Client: The target is antibiotic biosynthesis monooxygenase from Pseudomonadota.

Target sequence: MIVVVGSALILDGRGEEALALSLDHVRRSRAEPGCMSHFVHHDAENPRRLVFVEEWQDLPALQMHFQVPESRKFAKALASLCDGRPSMQVYESETVDPFRQSDHTR

Starting minibinder: MSLVERIAKRYKERYGDDSEYLIDFFLDQAEQNGLASPSADRSEVVKAARFFMGNELDEVLKEL

Predicted starting complex, target first:
């Protein structure tokens, strides 16, 4: 499973436009093959910062997402609304059982 | 220029402003993985570039 955490610091006065574009993007992205979840949030301590949290089945699904024309247009539009450059971190991940180390053997 | 920077520049020249999203992600990921170095393994740089650029990379590589 692939986890993506994205961040965009929005120019003052551009928050409503950025949020509208972001909501359209996340809703469209959820219909893509291999998208397990896609959400956008405000940073509670800095409302100008949008945070994207995404889950993708695998790297090929995320790669196809990067090639969707509407996703490219969104990214360009969002970048024009940002103070600086949006960022992205991509993690290869798996769910773990946090209780597994409590064992019955010794 | 590093191979990463040459690929990014050529890709932008060929595919225009709509490619800035992919270029930014490619550059950020390449730097995080040590691929921006002049000594970086060419095959690893090409692998990273292909992840973002797909088949469009083939046209870029002809120009290098």
């Amino acid at each position: 499973m692939i986890v993506v955490v994205g961040s965009a610091l929005i120019l003052d006065g551009r928050g409503e436009e950025a949020l509208a574009l972001s909501l359209d993007h996340v809703r469209r992205s959820r219909a893509e093959p291999g998208c397990m979840s896609h959400f956008v949030h405000h940073d509670a301590e800095n409302p100008r910062r949008l945070v994207f949290v995404e889950e993708w089945q695998d790297l090929p699904a995320l790669q196809m997402h990067f090639q969707v024309p509407e996703s490219r247009k969104f990214a360009k539009a969002l970048a024009s609304l940002c103070d600086g450059r949006p960022s992205m971190q991509v993690y290869e991940s798996e769910t773990v059982d946090p209780f597994r180390q409590s064992d019955h053997t010794r | 220029m590093s191979l990463v920077e040459r690929i990014a520049k050529r890709y932008k020249e060929r595919y225009g402003d709509d490619s800035e999203y992919l270029i930014d992600f490619f550059l950020d990921q390449a730097e995080q993985n040590g691929l921006a170095s002049p000594s970086a393994d060419r095959s690893e740089v090409v692998k990273a570039a292909r992840f973002f650029m797909g088949n469009e990379l083939d046209e870029v590589l002809k120009e290098l």

Consultant: Every structure and outcome here is a computed prediction, untested by experiment.

Client: How does the binder mutation L22F look for binding?

Consultant: Unremarkable, with predicted binding about unchanged. Whether helix 2 carries leucine or the larger phenylalanine here, the binder has no reliable placement on the target. The starting design remains the template, the best design so far, on which each step builds.

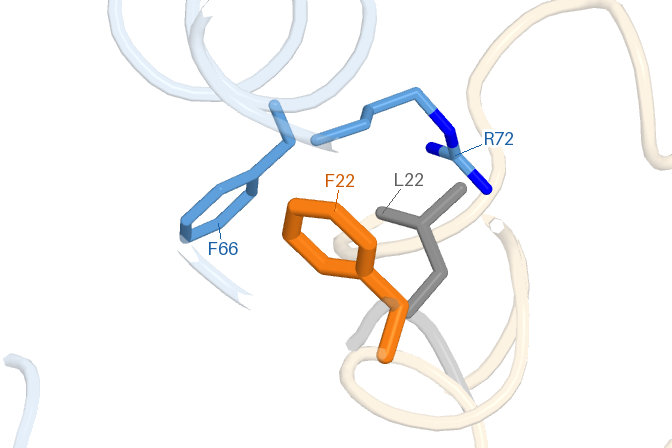
L22F is shown with target Phe66 and Arg72, with the old side chain gray, the new one orange and target residues blue. Throughout, dashed lines are the polar contacts of just the one model drawn; the description keeps to bonds found in a majority of the models.

Client: Pick the word for the Q32F variant's binding: stronger or weaker?

Consultant: Neither; it is predicted to be about equal. Trading a polar amide on helix 2 for an aromatic ring leaves the docking uncertain, so the template keeps Gln32.

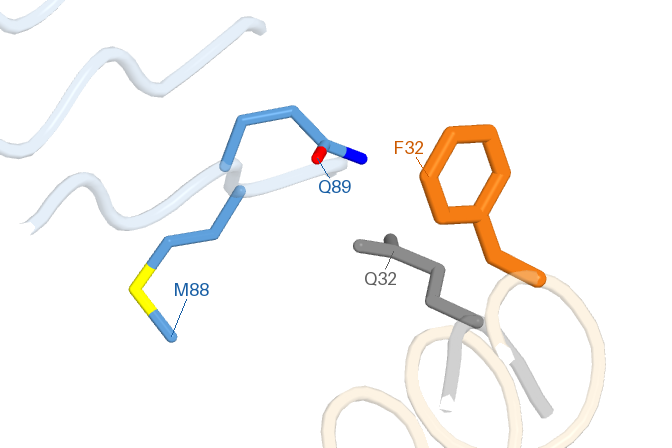
Q32F is shown with target Met88 and Gln89.

Client: Does F51G weaken the interaction between binder and target?

Consultant: No, the modelled interaction is essentially unaffected, and Phe51 stays. Glycine strips a large side chain from helix 3, but since neither version docks convincingly, this says little about the position's value.

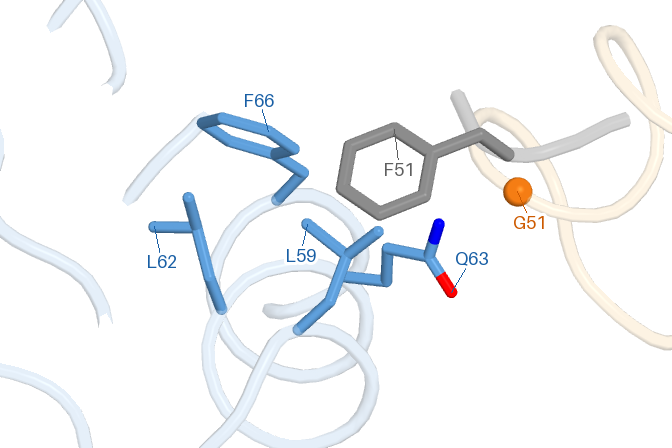
F51G is shown with target Leu59, Leu62, Gln63 and Phe66.

Client: How does F25E/Q32L/F51S look?

Consultant: Poor; predicted binding deteriorates, and the template stands. Aromatic residues on helices 2 and 3 turn charged or polar, while position 32 turns hydrophobic. Losing the rings may matter, but there are no dependable contacts to single out a cause.

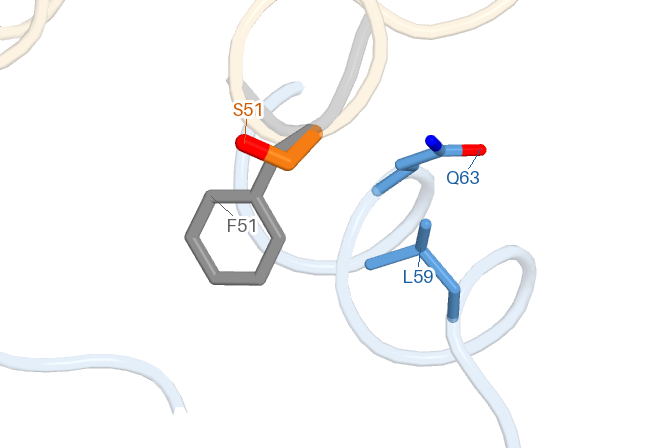
F51S is shown with target Leu59 and Gln63, with the old binder laid onto the new pose.

Client: Is binding stronger or weaker with D17W?

Consultant: Neither; it is computed to be about the same. Replacing an acid on helix 2 with bulky tryptophan still gives no settled binding mode, so Asp17 stays.

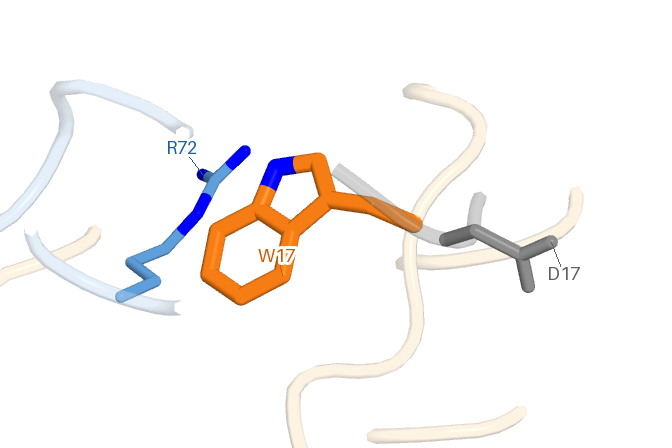
D17W is shown with target Arg72, with the old binder overlaid on the new pose.

Client: Does D24N weaken the interaction?

Consultant: No, the predicted interaction tightens, and this becomes the template. The binder now takes up a defined position, although its new Asn24, on helix 2, makes no consistent contact with the target. Removing a negative charge from an acidic helix may help, but direct contacts don't explain the gain.

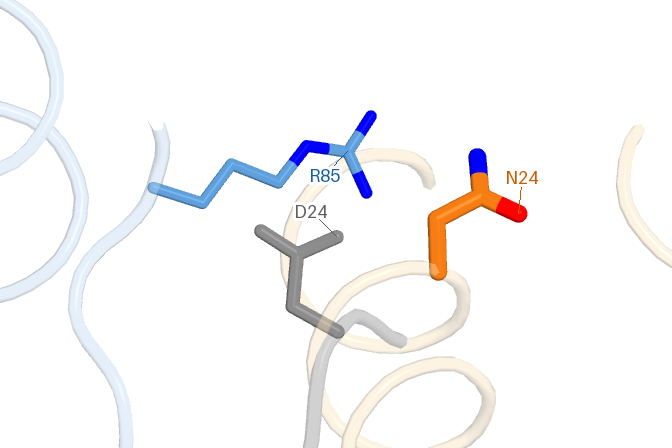
D24N is shown with target Arg85.

Client: What is the outlook for F25T?

Consultant: Poor; binding is expected to decline. The binder's Phe25, on helix 2, lies against target Pro86, Ser87 and Met88, where a loop runs into a strand. With threonine, the docking becomes uncertain. That short side chain probably cannot cover the same surface, so Phe25 stays.

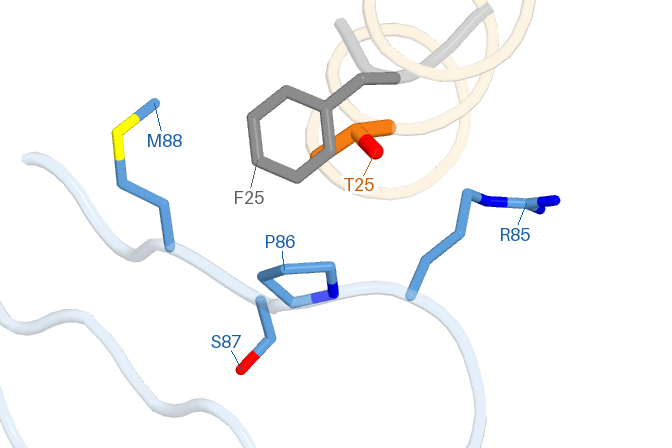
F25T is shown with target Arg85, Pro86, Ser87 and Met88.

Client: Which word fits Y21V/Q32R: stronger or weaker?

Consultant: Stronger, by prediction, and both helix 2 mutations enter the template. Binder Tyr21 rests on target Ala79, which Val21 only grazes. Binder Arg32 brushes target Ser87, whereas Gln32 has no lasting partner. Meanwhile, binder Leu22 gains packing against target Ala75 and Lys76. The smaller valine may let the helix sit closer, but neither mutation can take the credit alone.

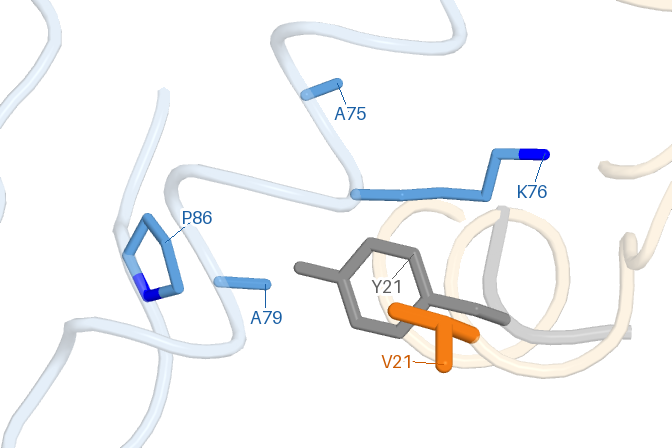
Y21V is shown with target Ala75, Lys76, Ala79 and Pro86.

Client: Does F25Y weaken the interaction?

Consultant: Yes, it weakens the modelled interaction. Binder Tyr25 keeps phenylalanine's contact with target Pro86 but loses Ser87 and Met88. The added hydroxyl needs room and a polar partner, and may displace the ring. The template keeps Phe25.

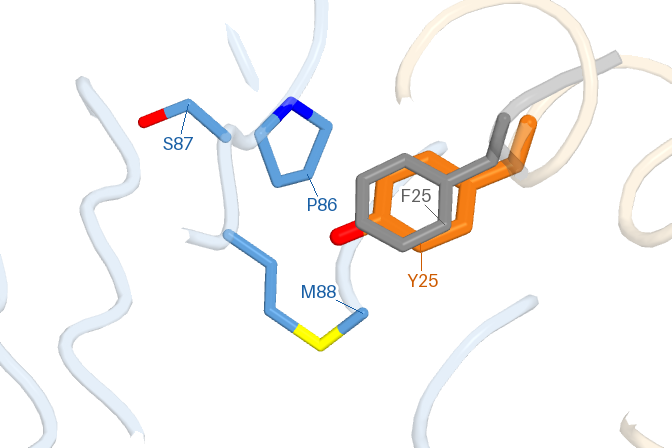
F25Y is shown with target Pro86, Ser87 and Met88.

Client: How does L22Y/K47R look for binding?

Consultant: Very poor; predicted binding falls sharply, and neither mutation is kept. Binder Leu22 nestles against Arg72, Ala75 and Lys76 on a target helix, while Lys47, on binder helix 3, has no regular partner. The variant loses its defined placement. Those contacts make position 22 the likelier cause, though this step cannot separate the two.

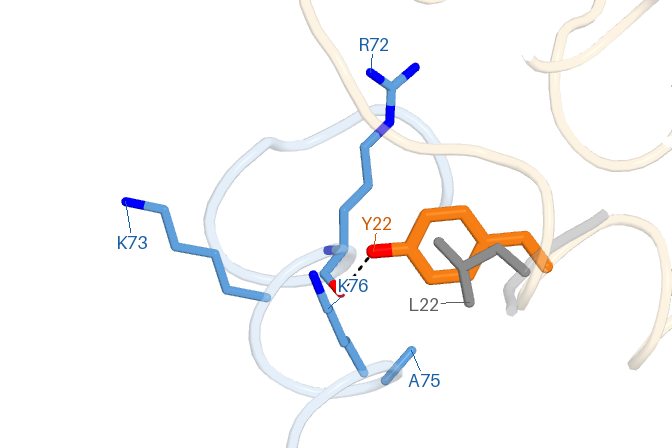
L22Y is shown with target Arg72, Lys73, Ala75 and Lys76.

Client: Stronger or weaker for F25M/D28Q/E56Y?

Consultant: Far weaker, the prediction says, so the template is unchanged. On helix 2, methionine replaces the ring that covers target Pro86 through Met88, and neutral glutamine cannot reproduce binder Asp28's salt bridge to target Arg85. Glu56, on binder helix 4, only skims target Arg72. The variant has no reliable docking, and any of the three mutations could contribute.

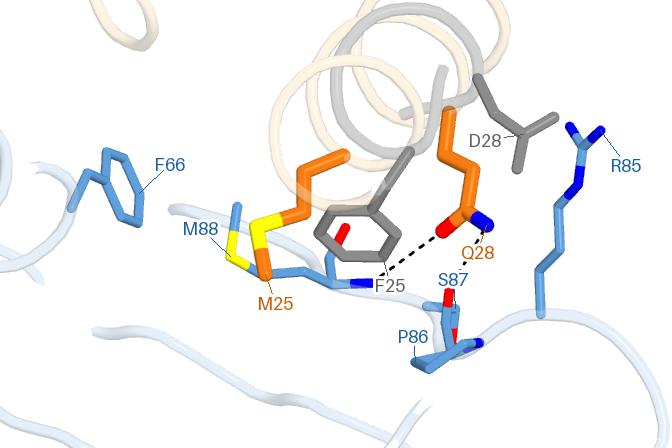
D28Q and F25M are shown with target Phe66, Arg85, Pro86, Ser87 and Met88.

Client: Does L22Y by itself weaken the interaction?

Consultant: Yes, it greatly weakens the predicted interaction, even without K47R. Leucine's packing against target Arg72, Ala75 and Lys76 gives way to an uncertain placement. Tyrosine is plausibly too bulky for the way this template sits, so Leu22 stays.

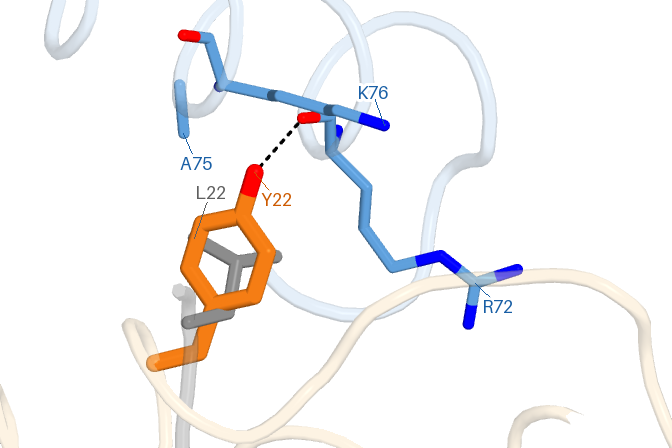
L22Y is shown with target Arg72, Ala75 and Lys76.

Client: How about Y11Q/F26H?

Consultant: Very poor; computed binding drops steeply, and the template stands. Tyr11, on binder helix 1, hardly reaches target Arg72, but Phe26, on helix 2, presses against target Phe66 and Met88. The variant no longer docks convincingly. Putting polar histidine against that oily patch is the likelier problem, though Y11Q may also matter.

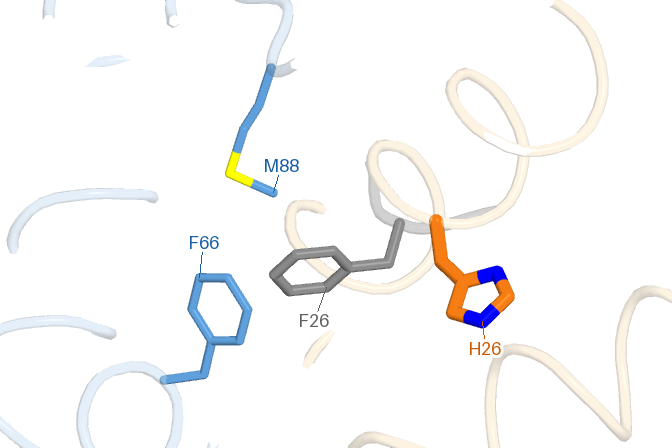
F26H is shown with target Phe66 and Met88.

Client: Does M53Q come out stronger or weaker?

Consultant: Much weaker in the prediction, so Met53 stays. This binder residue on helix 3 makes only glancing contact with target Gln67, yet glutamine leaves the binder without a clear placement. So light a contact doesn't explain the loss; a hydrophobic side chain may be needed to support the binder's own fold.

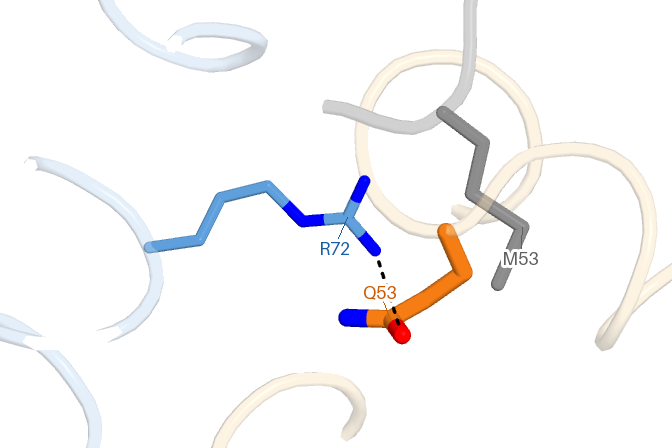
M53Q is shown with target Arg72.

Client: Does G54A loosen the interaction?

Consultant: Yes, it is predicted to, and Gly54 is retained. Either residue in this binder loop just brushes target Gln67, and the variant even gains a hydrogen bond from binder Asn33 to target Gln89. The contacts don't account for the decline. Perhaps the loop needs glycine's backbone freedom.

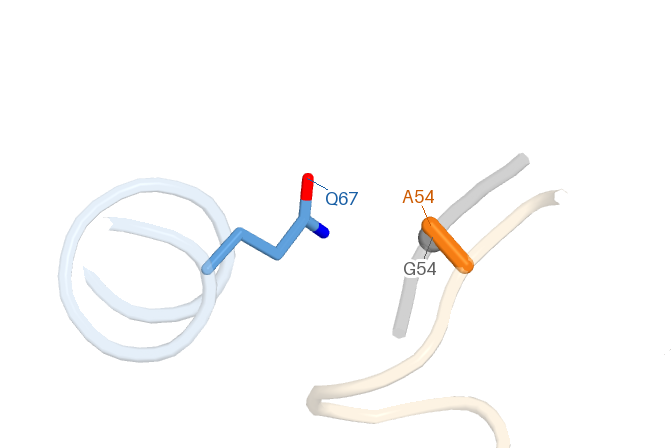
G54A is shown with target Gln67.

Client: How does F26E look for binding?

Consultant: Very poor; modelled binding deteriorates severely. The ring that meets target Phe66 and Met88 is gone, and the docking becomes unreliable. Burying a charge against nonpolar side chains is costly, which fits the suspicion about polar histidine here. The template keeps Phe26.

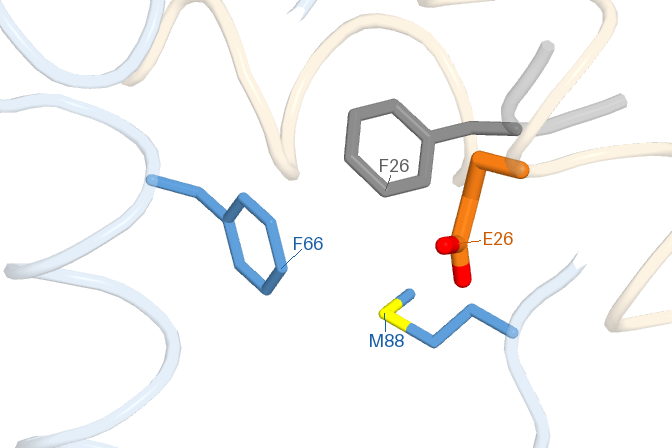
F26E is shown with target Phe66 and Met88.

Client: Pick the word for L22Y/F51L/M53F: stronger or weaker?

Consultant: Far stronger, by prediction, and all three join the template. The binder shifts on the target. Its Tyr22 packs against target Phe66, Arg72 and Ala75, exchanging leucine's Lys76 contact for an aromatic neighbor. Binder Leu51 retains phenylalanine's contacts with target Leu62, Gln63 and Phe66 and adds Leu59. Binder Phe53, still hydrophobic, lightly touches target Gln67 and Arg72.

Elsewhere, binder Asp17 loses its salt bridges to target Arg72 and Lys76. Binder Asp18 trades a backbone hydrogen bond to that lysine for packing and a salt bridge, and binder Val21 settles against target Ala75. Since L22Y alone is so damaging, the helix 3 mutations probably permit a fit that accommodates tyrosine, though their separate roles are unknown.

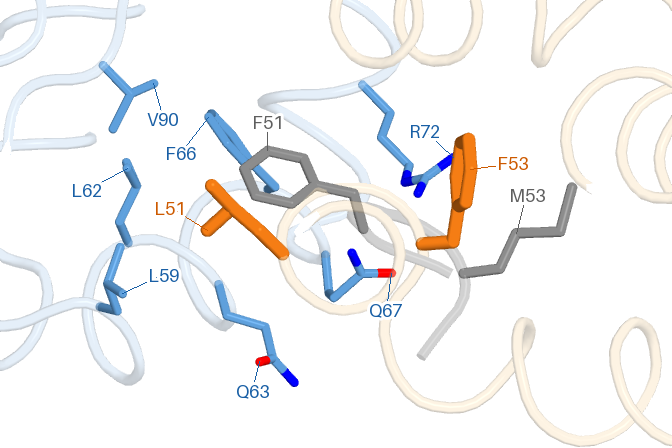
F51L and M53F are shown with target Leu59, Leu62, Gln63, Phe66, Gln67, Arg72 and Val90.

Client: Does A48I weaken the interaction?

Consultant: No, the computed interaction tightens, and the mutation is kept. Neither alanine nor isoleucine at this helix 3 position holds a contact with the target. However, binder Tyr22 gains a hydrogen bond to the backbone of target Phe66, and binder Glu56 gains a salt bridge to target Arg72. The larger side chain may act indirectly, by adjusting how the binder's helices pack.

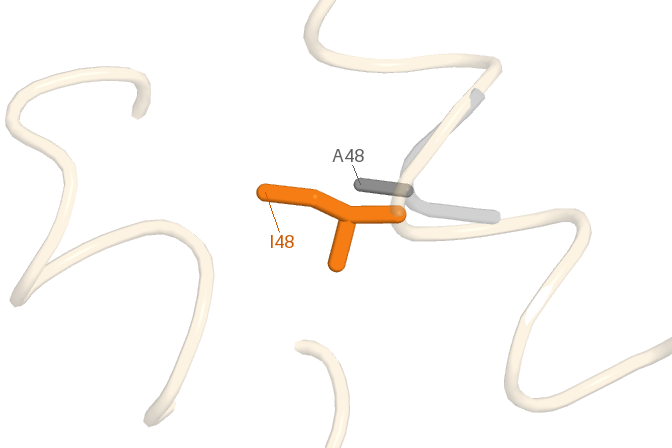
A48I is shown, with no target residue close enough to be drawn.

Client: Which design is best overall?

Consultant: The current template, carrying Y21V/L22Y/D24N/Q32R/A48I/F51L/M53F. It is predicted to bind far better than the start, with a confidently modelled interface.

Its sequence: MSLVERIAKRYKERYGDDSEVYINFFLDQAERNGLASPSADRSEVVKIARLFFGNELDEVLKEL

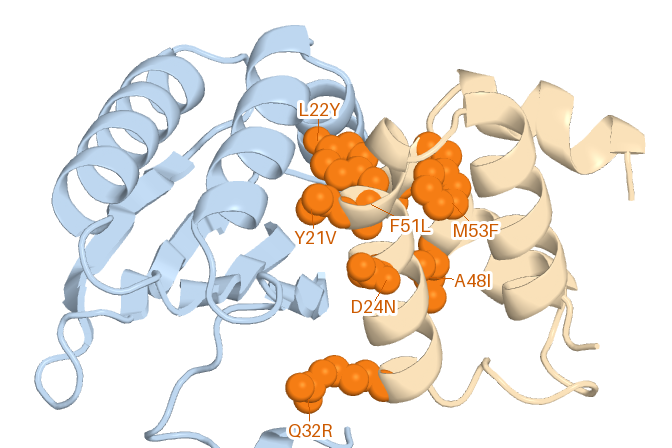
The whole final complex is shown with the target pale blue, the binder pale orange and side chains that differ from the start as orange spheres.

Client: What does this target want from a binder?

Consultant: The predictions favor a hydrophobic center supplied by helices 2 and 3. Binder Phe25 covers target Pro86, Ser87 and Met88, while binder Leu51 meets target Leu59, Leu62, Gln63, Phe66 and Val90. Binder Tyr22 and Phe52 also gather around target Phe66, and the binder's small Val21 fits against target Ala75.

Around that center, they favor complementary charges: binder Asp18, Asp28 and Glu56 pair with target Lys76, Arg85 and Arg72, respectively, and binder Lys47 with target Glu92. Binder Gln29 hydrogen-bonds to the backbone of target Val90, binder Arg32 to target Gln89, and the binder's neutral Asn24 rests against target Arg85. With little direct contact, Ile48, a hydrophobic residue at 53 and Gly54 are also preferred in the binder.

They disfavor replacing binder Phe25, even with tyrosine, putting a charge at 26, or putting polar glutamine at 53. Tyrosine at 22 is favored only in the company of F51L/M53F, so a side chain's value has to be judged along with the rest of the design.